The target is a peptidyl-prolyl cis-trans isomerase from the Patescibacteria group.

Target sequence: MPTVTDLQITDEIIGTGAAAVAGDKVTVQYVGSLTDGTVFDASASHSADGFTFNLGKGEVIQGWDQGVAGMKEGGKRRLVIPASLAYGDRAVGNVIPANSTLIFEVELVKVQK

Starting nanobody, numbered sequentially along the chain: QVQLVESGGGLVQPGGSLRLSCVDSRSISGYFLMNWYRQAPGKERELVAALFSIGITSYADSVKGRFTISRDNAKNTVYLQMRDLKPEDTAVYYCNLEDLLRYRPSPWGQGTQVTVSS

In silico complex, binder last:
Amino acid sequence: MPTVTDLQITDEIIGTGAAAVAGDKVTVQYVGSLTDGTVFDASASHSADGFTFNLGKGEVIQGWDQGVAGMKEGGKRRLVIPASLAYGDRAVGNVIPANSTLIFEVELVKVQK
Amino acid sequence: QVQLVESGGGLVQPGGSLRLSCVDSRSISGYFLMNWYRQAPGKERELVAALFSIGITSYADSVKGRFTISRDNAKNTVYLQMRDLKPEDTAVYYCNLEDLLRYRPSPWGQGTQVTVSS
């Protein structure tokens, strides 16, 4: 895969529910992988209820704050996140190399105001 | 107060085995990455083993095939099983837990001393 420099967003399913905006509390299901297909994280490994965070507050990597904004409940996105919006030049646990592009499949389960 | 408590260290002869434990009063299932580090006197703390919540493990080259990281979520415990210990494994061993998406690292504990000497 060529070097990715910008966040790439592909809507796989457009949701029919509430739109997520900065300030909302959101719950997502996700799978995170490297460009070679190695899965390094998944919400199911933590909780069947998904992963909940406050959108737009810097609580998560920047690519998520940018990529989840504007999703509607029930929607699903593929996010291709350059290292600058993720872990930068930090290698993580000798599994995620420095300067890695991350790919997330994200489903928005719930939006709370 | 959050407290990581490492235990299981001790004095062992070369070729021996030890199992280290790391207990956290909070649930470890909320962390994406569980690590063991070690620090010998006068040296920098180095990553020894990592376990991702999805089950991926990685090890420093110096310990591959000899050390195994694992966890028991019901006991809120992370383990480091050490086999075929060598004098160069002598160090204070620390566990550390990370939340990669939320940036919520845990503080360091006191560690547990492993001494390998003939």

All structures and binding effects here are inferred by computation, not observed in experiments.

## Position 56

Where does the variant with I to P at position 56 land relative to the starting design? It is predicted to land below it. In the binder's CDR2, I56 rests against the target's V95, while the mutant has no reliable modelled pose. Proline restricts the backbone and may distort the loop. The starting design remains the incumbent, the best so far.

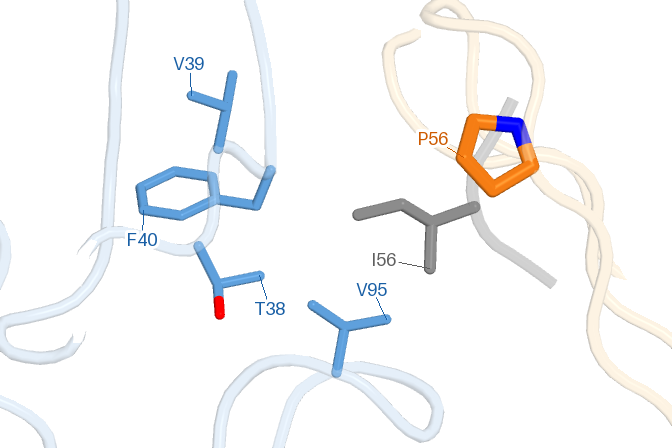
I to P at position 56 near the target's F40 and V95, with the old side chain gray, the new one orange and target residues blue. These views use one predicted model apiece and draw its polar contacts as dashes; a bond that most other predictions lack is treated as absent in the text.

## Position 54

Is the variant with I to V at position 54 a stronger binder? Yes, it is predicted to be stronger, and it becomes the incumbent. This CDR2 residue keeps the target's F40, D41 and A42 but gives up V39, and the binder's L100 loses two packing partners. Those losses don't explain a gain; perhaps the smaller side chain sits more comfortably against the strand.

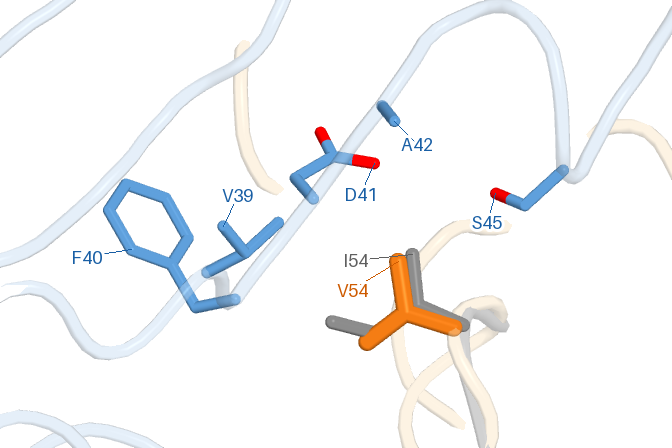
I to V at position 54, with the target's V39, F40, D41 and A42.

## Positions 52, 100 and 102

Do F to A at position 52, L to F at 100 and R to G at 102 help, hurt or make no difference? They are predicted to hurt badly. The binder's F100 gains packing, but A52 cannot cover the target's V92, G93 and V95 as the ring did. G102 loses both the packing against the target's F51 and the hydrogen bond to its T52 backbone. The two truncations plausibly outweigh the added ring.

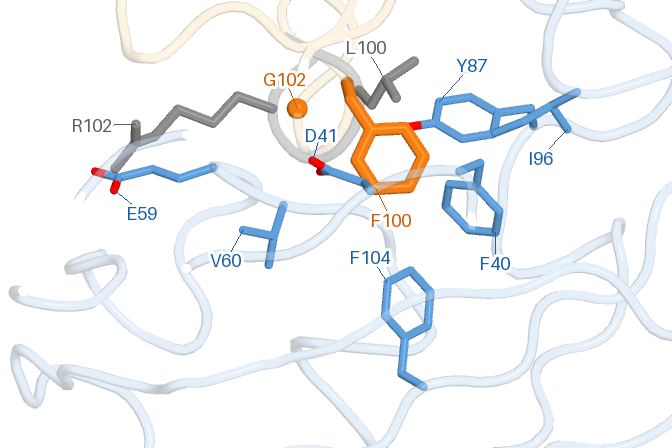
L to F at position 100 and R to G at 102, with the target's F40, E59, Y87 and F104.

## Positions 53, 58 and 103

Do S to A at position 53, S to N at 58 and Y to R at 103 damage binding? They do; predicted binding suffers. Hydrogen bonds to the target disappear at all three sites: from 53 to S45 and H46, from 58 to the G93 backbone, and from 103 to the A86 backbone. New packing by the binder's N58 and R103 apparently fails to compensate.

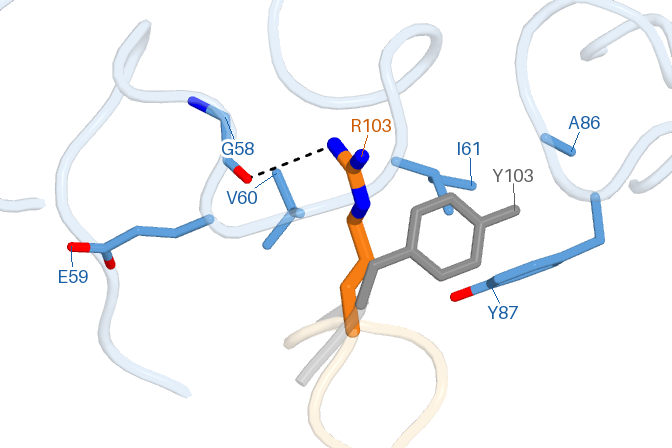
Y to R at position 103, with the target's V60, I61 and A86.

## Positions 54, 58 and 100

Where do V to T at position 54, S to T at 58 and L to F at 100 leave the design? Far below the incumbent in predicted binding. No dependable pose emerges. Threonine puts a hydroxyl where valine packed against the target's F40, which may be costly, but we cannot separate the three mutations.

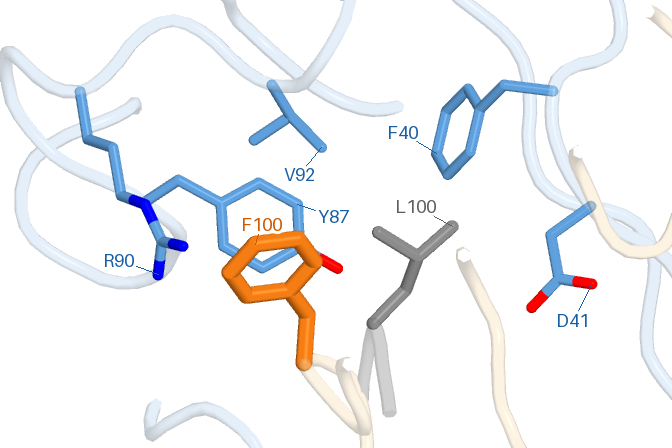
L to F at position 100, with the target's F40, Y87 and V92.

## Position 30

Does G to E at position 30 make a stronger binder? No, it is expected to bind about as well, and the incumbent stays. Both residues at this CDR1 site only brush the target's H46, so the new charge finds no partner. Elsewhere, the binder's F32 loses packing while its L100 gains some.

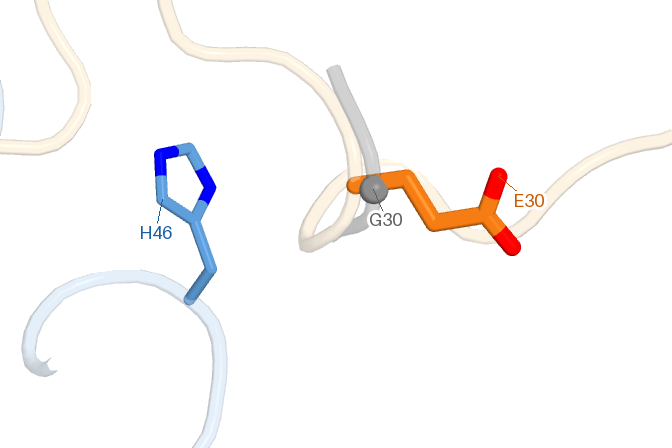
G to E at position 30, with the target's H46.

## Positions 56 and 100

Are I to A at position 56 and L to V at 100 helpful, harmful or neutral? Very harmful, the prediction says. Both shorten hydrophobic side chains, one beside the target's V95 and the other at a CDR3 site whose backbone bonds to the target's Y87. Without a trustworthy pose, lost reach is only a guess.

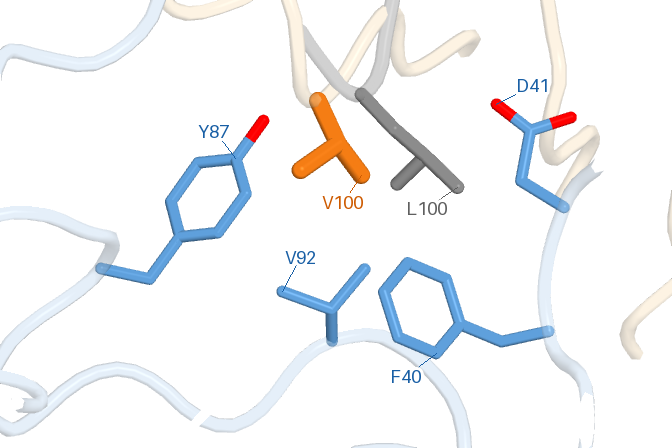
L to V at position 100, with the target's F40, Y87 and V92.

## Positions 29, 58 and 101

Does binding suffer from S to Y at position 29, S to D at 58 and L to M at 101? It does, severely, in the prediction. The binder's L101 fills a hydrophobic pocket formed by the target's Y30, F51, I61, W64 and F104; methionine no longer packs against F51 or I61. Position 29 also loses its backbone hydrogen bond to the target's H46, and 58 trades its bond to G93 for one to N94.

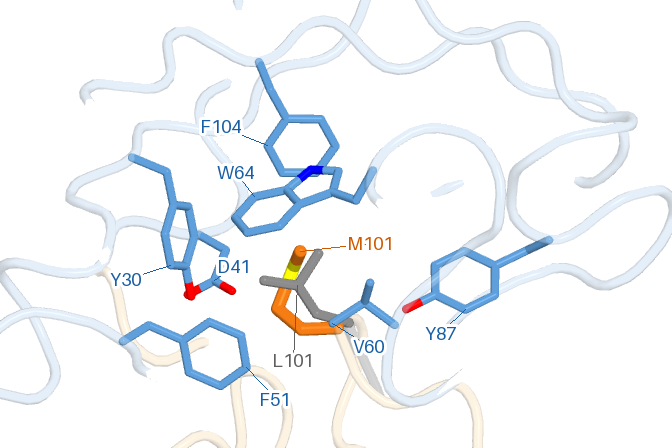
L to M at position 101, with the target's Y30, F51, W64 and F104.

## Positions 101 and 103

Where does the variant with L to F at position 101 and Y to F at 103 fall? Below the incumbent, by prediction. The binder's F101 still occupies the pocket, packing against V60 in place of I61. Lacking a hydroxyl, F103 loses the bond to the target's A86 backbone and shifts toward Y87 and R90. A filled pocket alone seems insufficient.

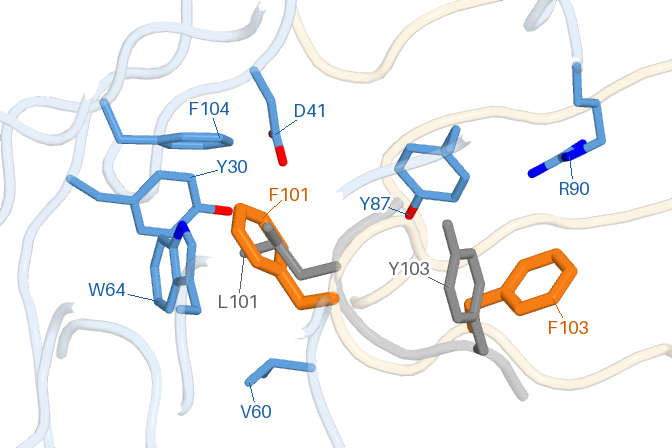
L to F at position 101 and Y to F at 103, with the target's Y30, W64, Y87 and R90.

## Another pair at 101 and 103

Is the binder stronger with L to Q at position 101 and Y to I at 103? No, it is predicted to be weaker. Of the target's pocket residues, Q101 keeps only F51, and its backbone bond to I61 is gone. A polar amide probably suits this aromatic hollow poorly. The binder's I103 also finds no lasting partner.

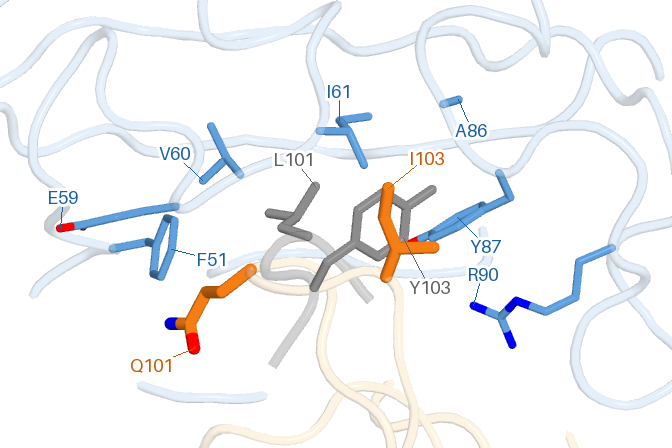
L to Q at position 101 and Y to I at 103, with the target's F51, I61 and A86.

## Positions 53, 101 and 103

Do S to V at position 53, L to I at 101 and Y to K at 103 help, hurt or change nothing? They are predicted to help, and all three enter the incumbent. The binder's V53 replaces hydrogen bonds with packing against the target's D41, S45 and H46. I101 retains the four aromatic pocket partners and the backbone bond to I61. K103 lies along the target's E59 and V60, bonding backbone to backbone with E59. The credit belongs to the set.

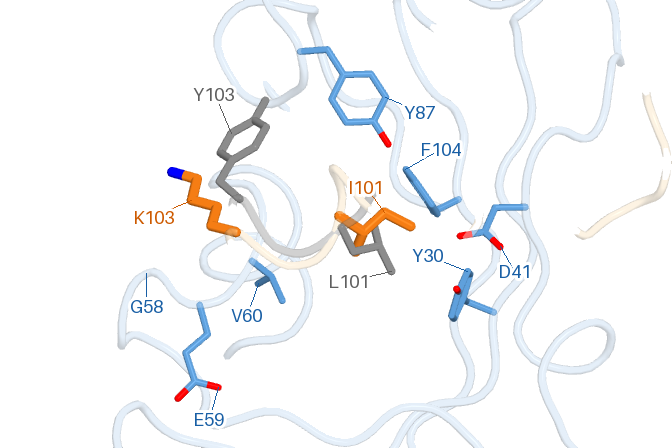
L to I at position 101 and Y to K at 103, with the target's Y30, E59, V60 and F104.

## Positions 30 and 102

Do G to E at position 30 and R to L at 102 damage binding? They do; modelled binding declines. The binder's E30 gains a backbone hydrogen bond to the target's H46. L102 still packs against the target's F51, but its side chain cannot donate a hydrogen bond to the T52 backbone. That may matter, though either mutation could be responsible.

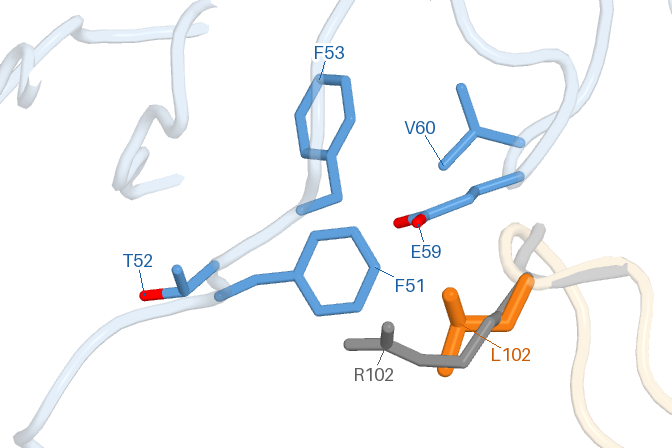
R to L at position 102, with the target's F51, T52 and E59.

## Positions 32 and 52

Where do F to Y at position 32 and F to W at 52 place the variant? Far below the incumbent, according to the prediction. The binder's Y32 exchanges packing against the target's V92 for a hydrogen bond to Y87, while W52 keeps every old partner and adds V92. The contacts don't explain so large a drop, though two larger side chains might crowd the site.

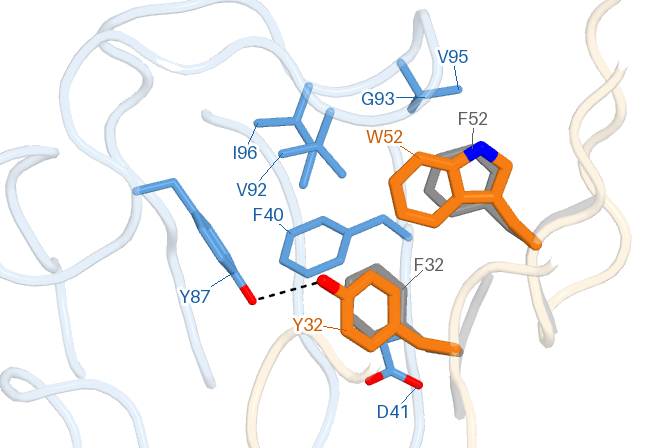
F to W at position 52 and F to Y at 32, with the target's Y87, V92 and V95.

## Positions 32, 54 and 101

Do F to Y at position 32, V to F at 54 and I to L at 101 give a stronger binder? No, a much weaker one is predicted. The model cannot settle on a pose. Leucine has already fitted the target's pocket, so suspicion falls on the extra bulk at 32 and 54, both beside the target's D41.

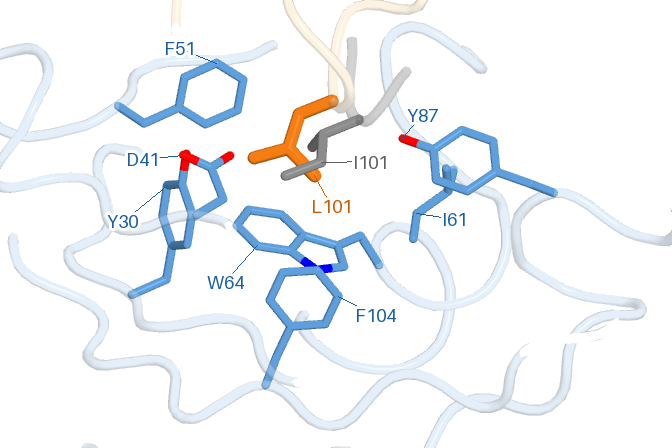
I to L at position 101, with the target's Y30, F51, W64 and F104.

## Position 30 again

On the present incumbent, does G to E at position 30 alone help, hurt or stay neutral? It is predicted to hurt. The only contact change is a new backbone hydrogen bond to the target's H46, which doesn't explain the loss. This mutation was neutral earlier, so its effect seems to depend on context. It could also account for the decline when it accompanied L102.

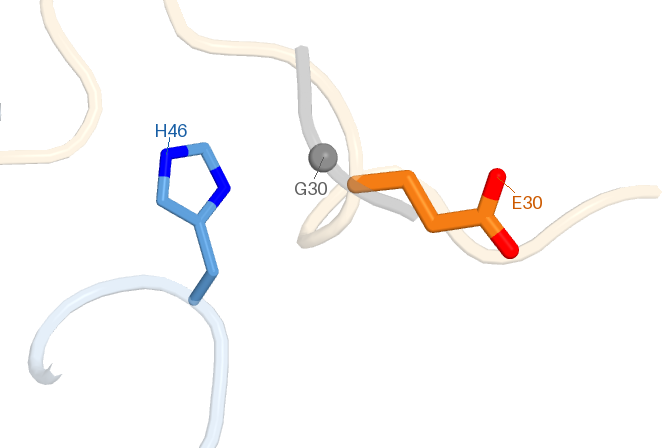
G to E at position 30, beside the target's H46.

## Positions 32, 56 and 99

Is binding damaged by F to H at position 32, I to F at 56 and D to E at 99? It is, heavily, in the prediction. The binder's H32 hydrogen bonds to the target's Y30 and D41 but leaves V92, and F56 abandons the target's V95 for T38. E99 escapes the like-charge encounter that D99 had with the target's D41. The polar gains apparently don't repay the lost hydrophobic packing.

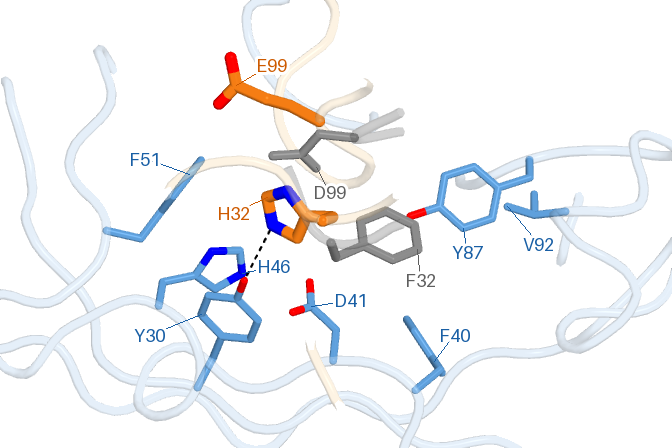
F to H at position 32 and D to E at 99, with the target's Y30, D41 and V92.

## Positions 54 and 102

Where does the variant with V to I at position 54 and R to W at 102 land? Its predicted binding is far below the incumbent's. Isoleucine reverses an earlier gain and drops the contact with the target's V39 that valine makes in this incumbent. W102 packs against the target's F51 and F53 but loses the T52 bond. Both may contribute.

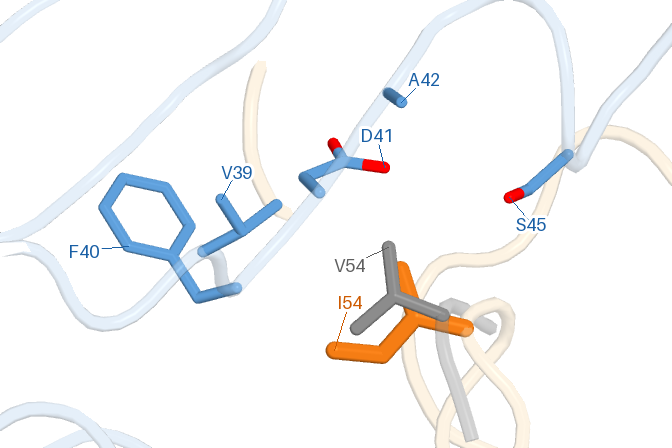
V to I at position 54, with the target's V39, F40 and D41.

## Positions 31, 52 and 56

Is the variant with Y to L at position 31, F to I at 52 and I to V at 56 stronger? No, it is expected to be much weaker. Position 31 only grazes the target's H46 either way. The binder's F52 spanned the target's F40, G93, V95 and I96, whereas I52 reaches only V95, and V56 has no steady contact. CDR2 probably loses much of its grip.

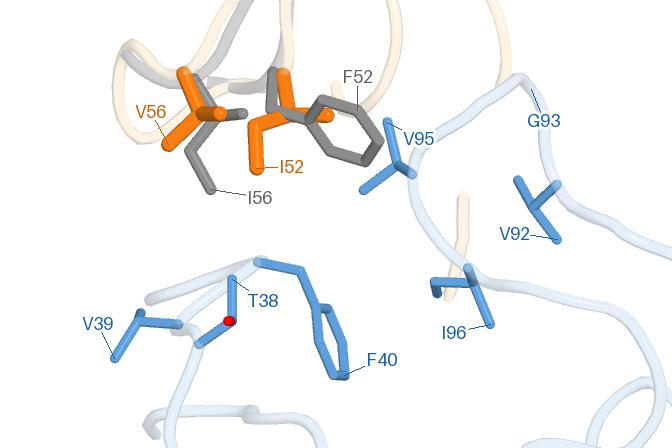
F to I at position 52 and I to V at 56, with the target's F40, G93, V95 and I96.

## Positions 30 and 32

Do G to L at position 30 and F to G at 32 help, hurt or make no difference? They are predicted to help greatly, and both enter the incumbent. The binder's L30 makes a backbone hydrogen bond to the target's H46, though E30 did that without benefit. G32 gives up packing against the target's D41 and V92. Meanwhile, the binder's L100 trades its earlier packing for D41 and a backbone bond to Y87, and R102 gains a salt bridge to E59. Removing the ring may let CDR3 settle better, but neither mutation is tested alone.

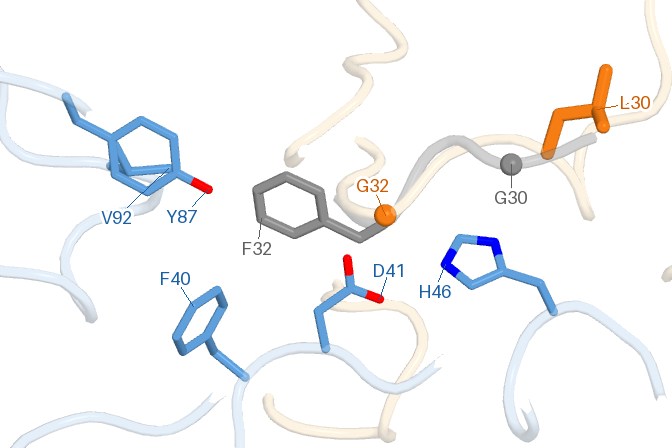
F to G at position 32 and G to L at 30, with the target's D41, H46, Y87 and V92.

## The resulting design

This variant is the best overall, with a confidently modelled interface and far better predicted binding than the start. It carries L30, G32, V53, V54, I101 and K103.

Final sequence: QVQLVESGGGLVQPGGSLRLSCVDSRSISLYGLMNWYRQAPGKERELVAALFVVGITSYADSVKGRFTISRDNAKNTVYLQMRDLKPEDTAVYYCNLEDLIRKRPSPWGQGTQVTVSS

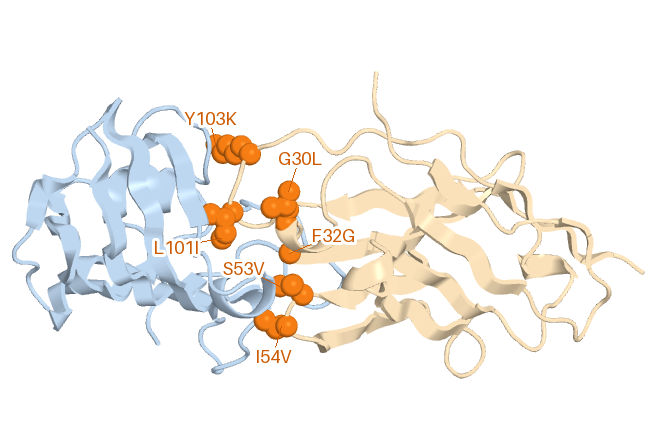
The final complex, with the target pale blue, the binder pale orange and side chains that differ from the start as orange spheres.

So what does this target want? In CDR3, the predictions favor a branched hydrophobic residue at 101, isoleucine or leucine, in the pocket of the target's Y30, F51, W64 and F104. Around it they favor L100 near the target's Y87, R102 reaching F51, T52 and E59, and K103 along E59 and V60. The binder's E98, never varied, forms a salt bridge with the target's R90.

In CDR2, they favor phenylalanine at 52 and isoleucine at 56 against the loop carrying the target's V95, with compact valines at 53 and 54 around its D41. In CDR1, they favor backbone bonds from 29 and 30 to the target's H46, with leucine at 30 paired with glycine at 32.

The predictions argue against proline at 56, isoleucine at 54 and glutamate at 30. More tentatively, since these mutations come in groups, they discourage replacing F52 or R102, shortening I56, enlarging 32 or putting a polar side chain at 101. Throughout, fit appears to matter more than added contacts.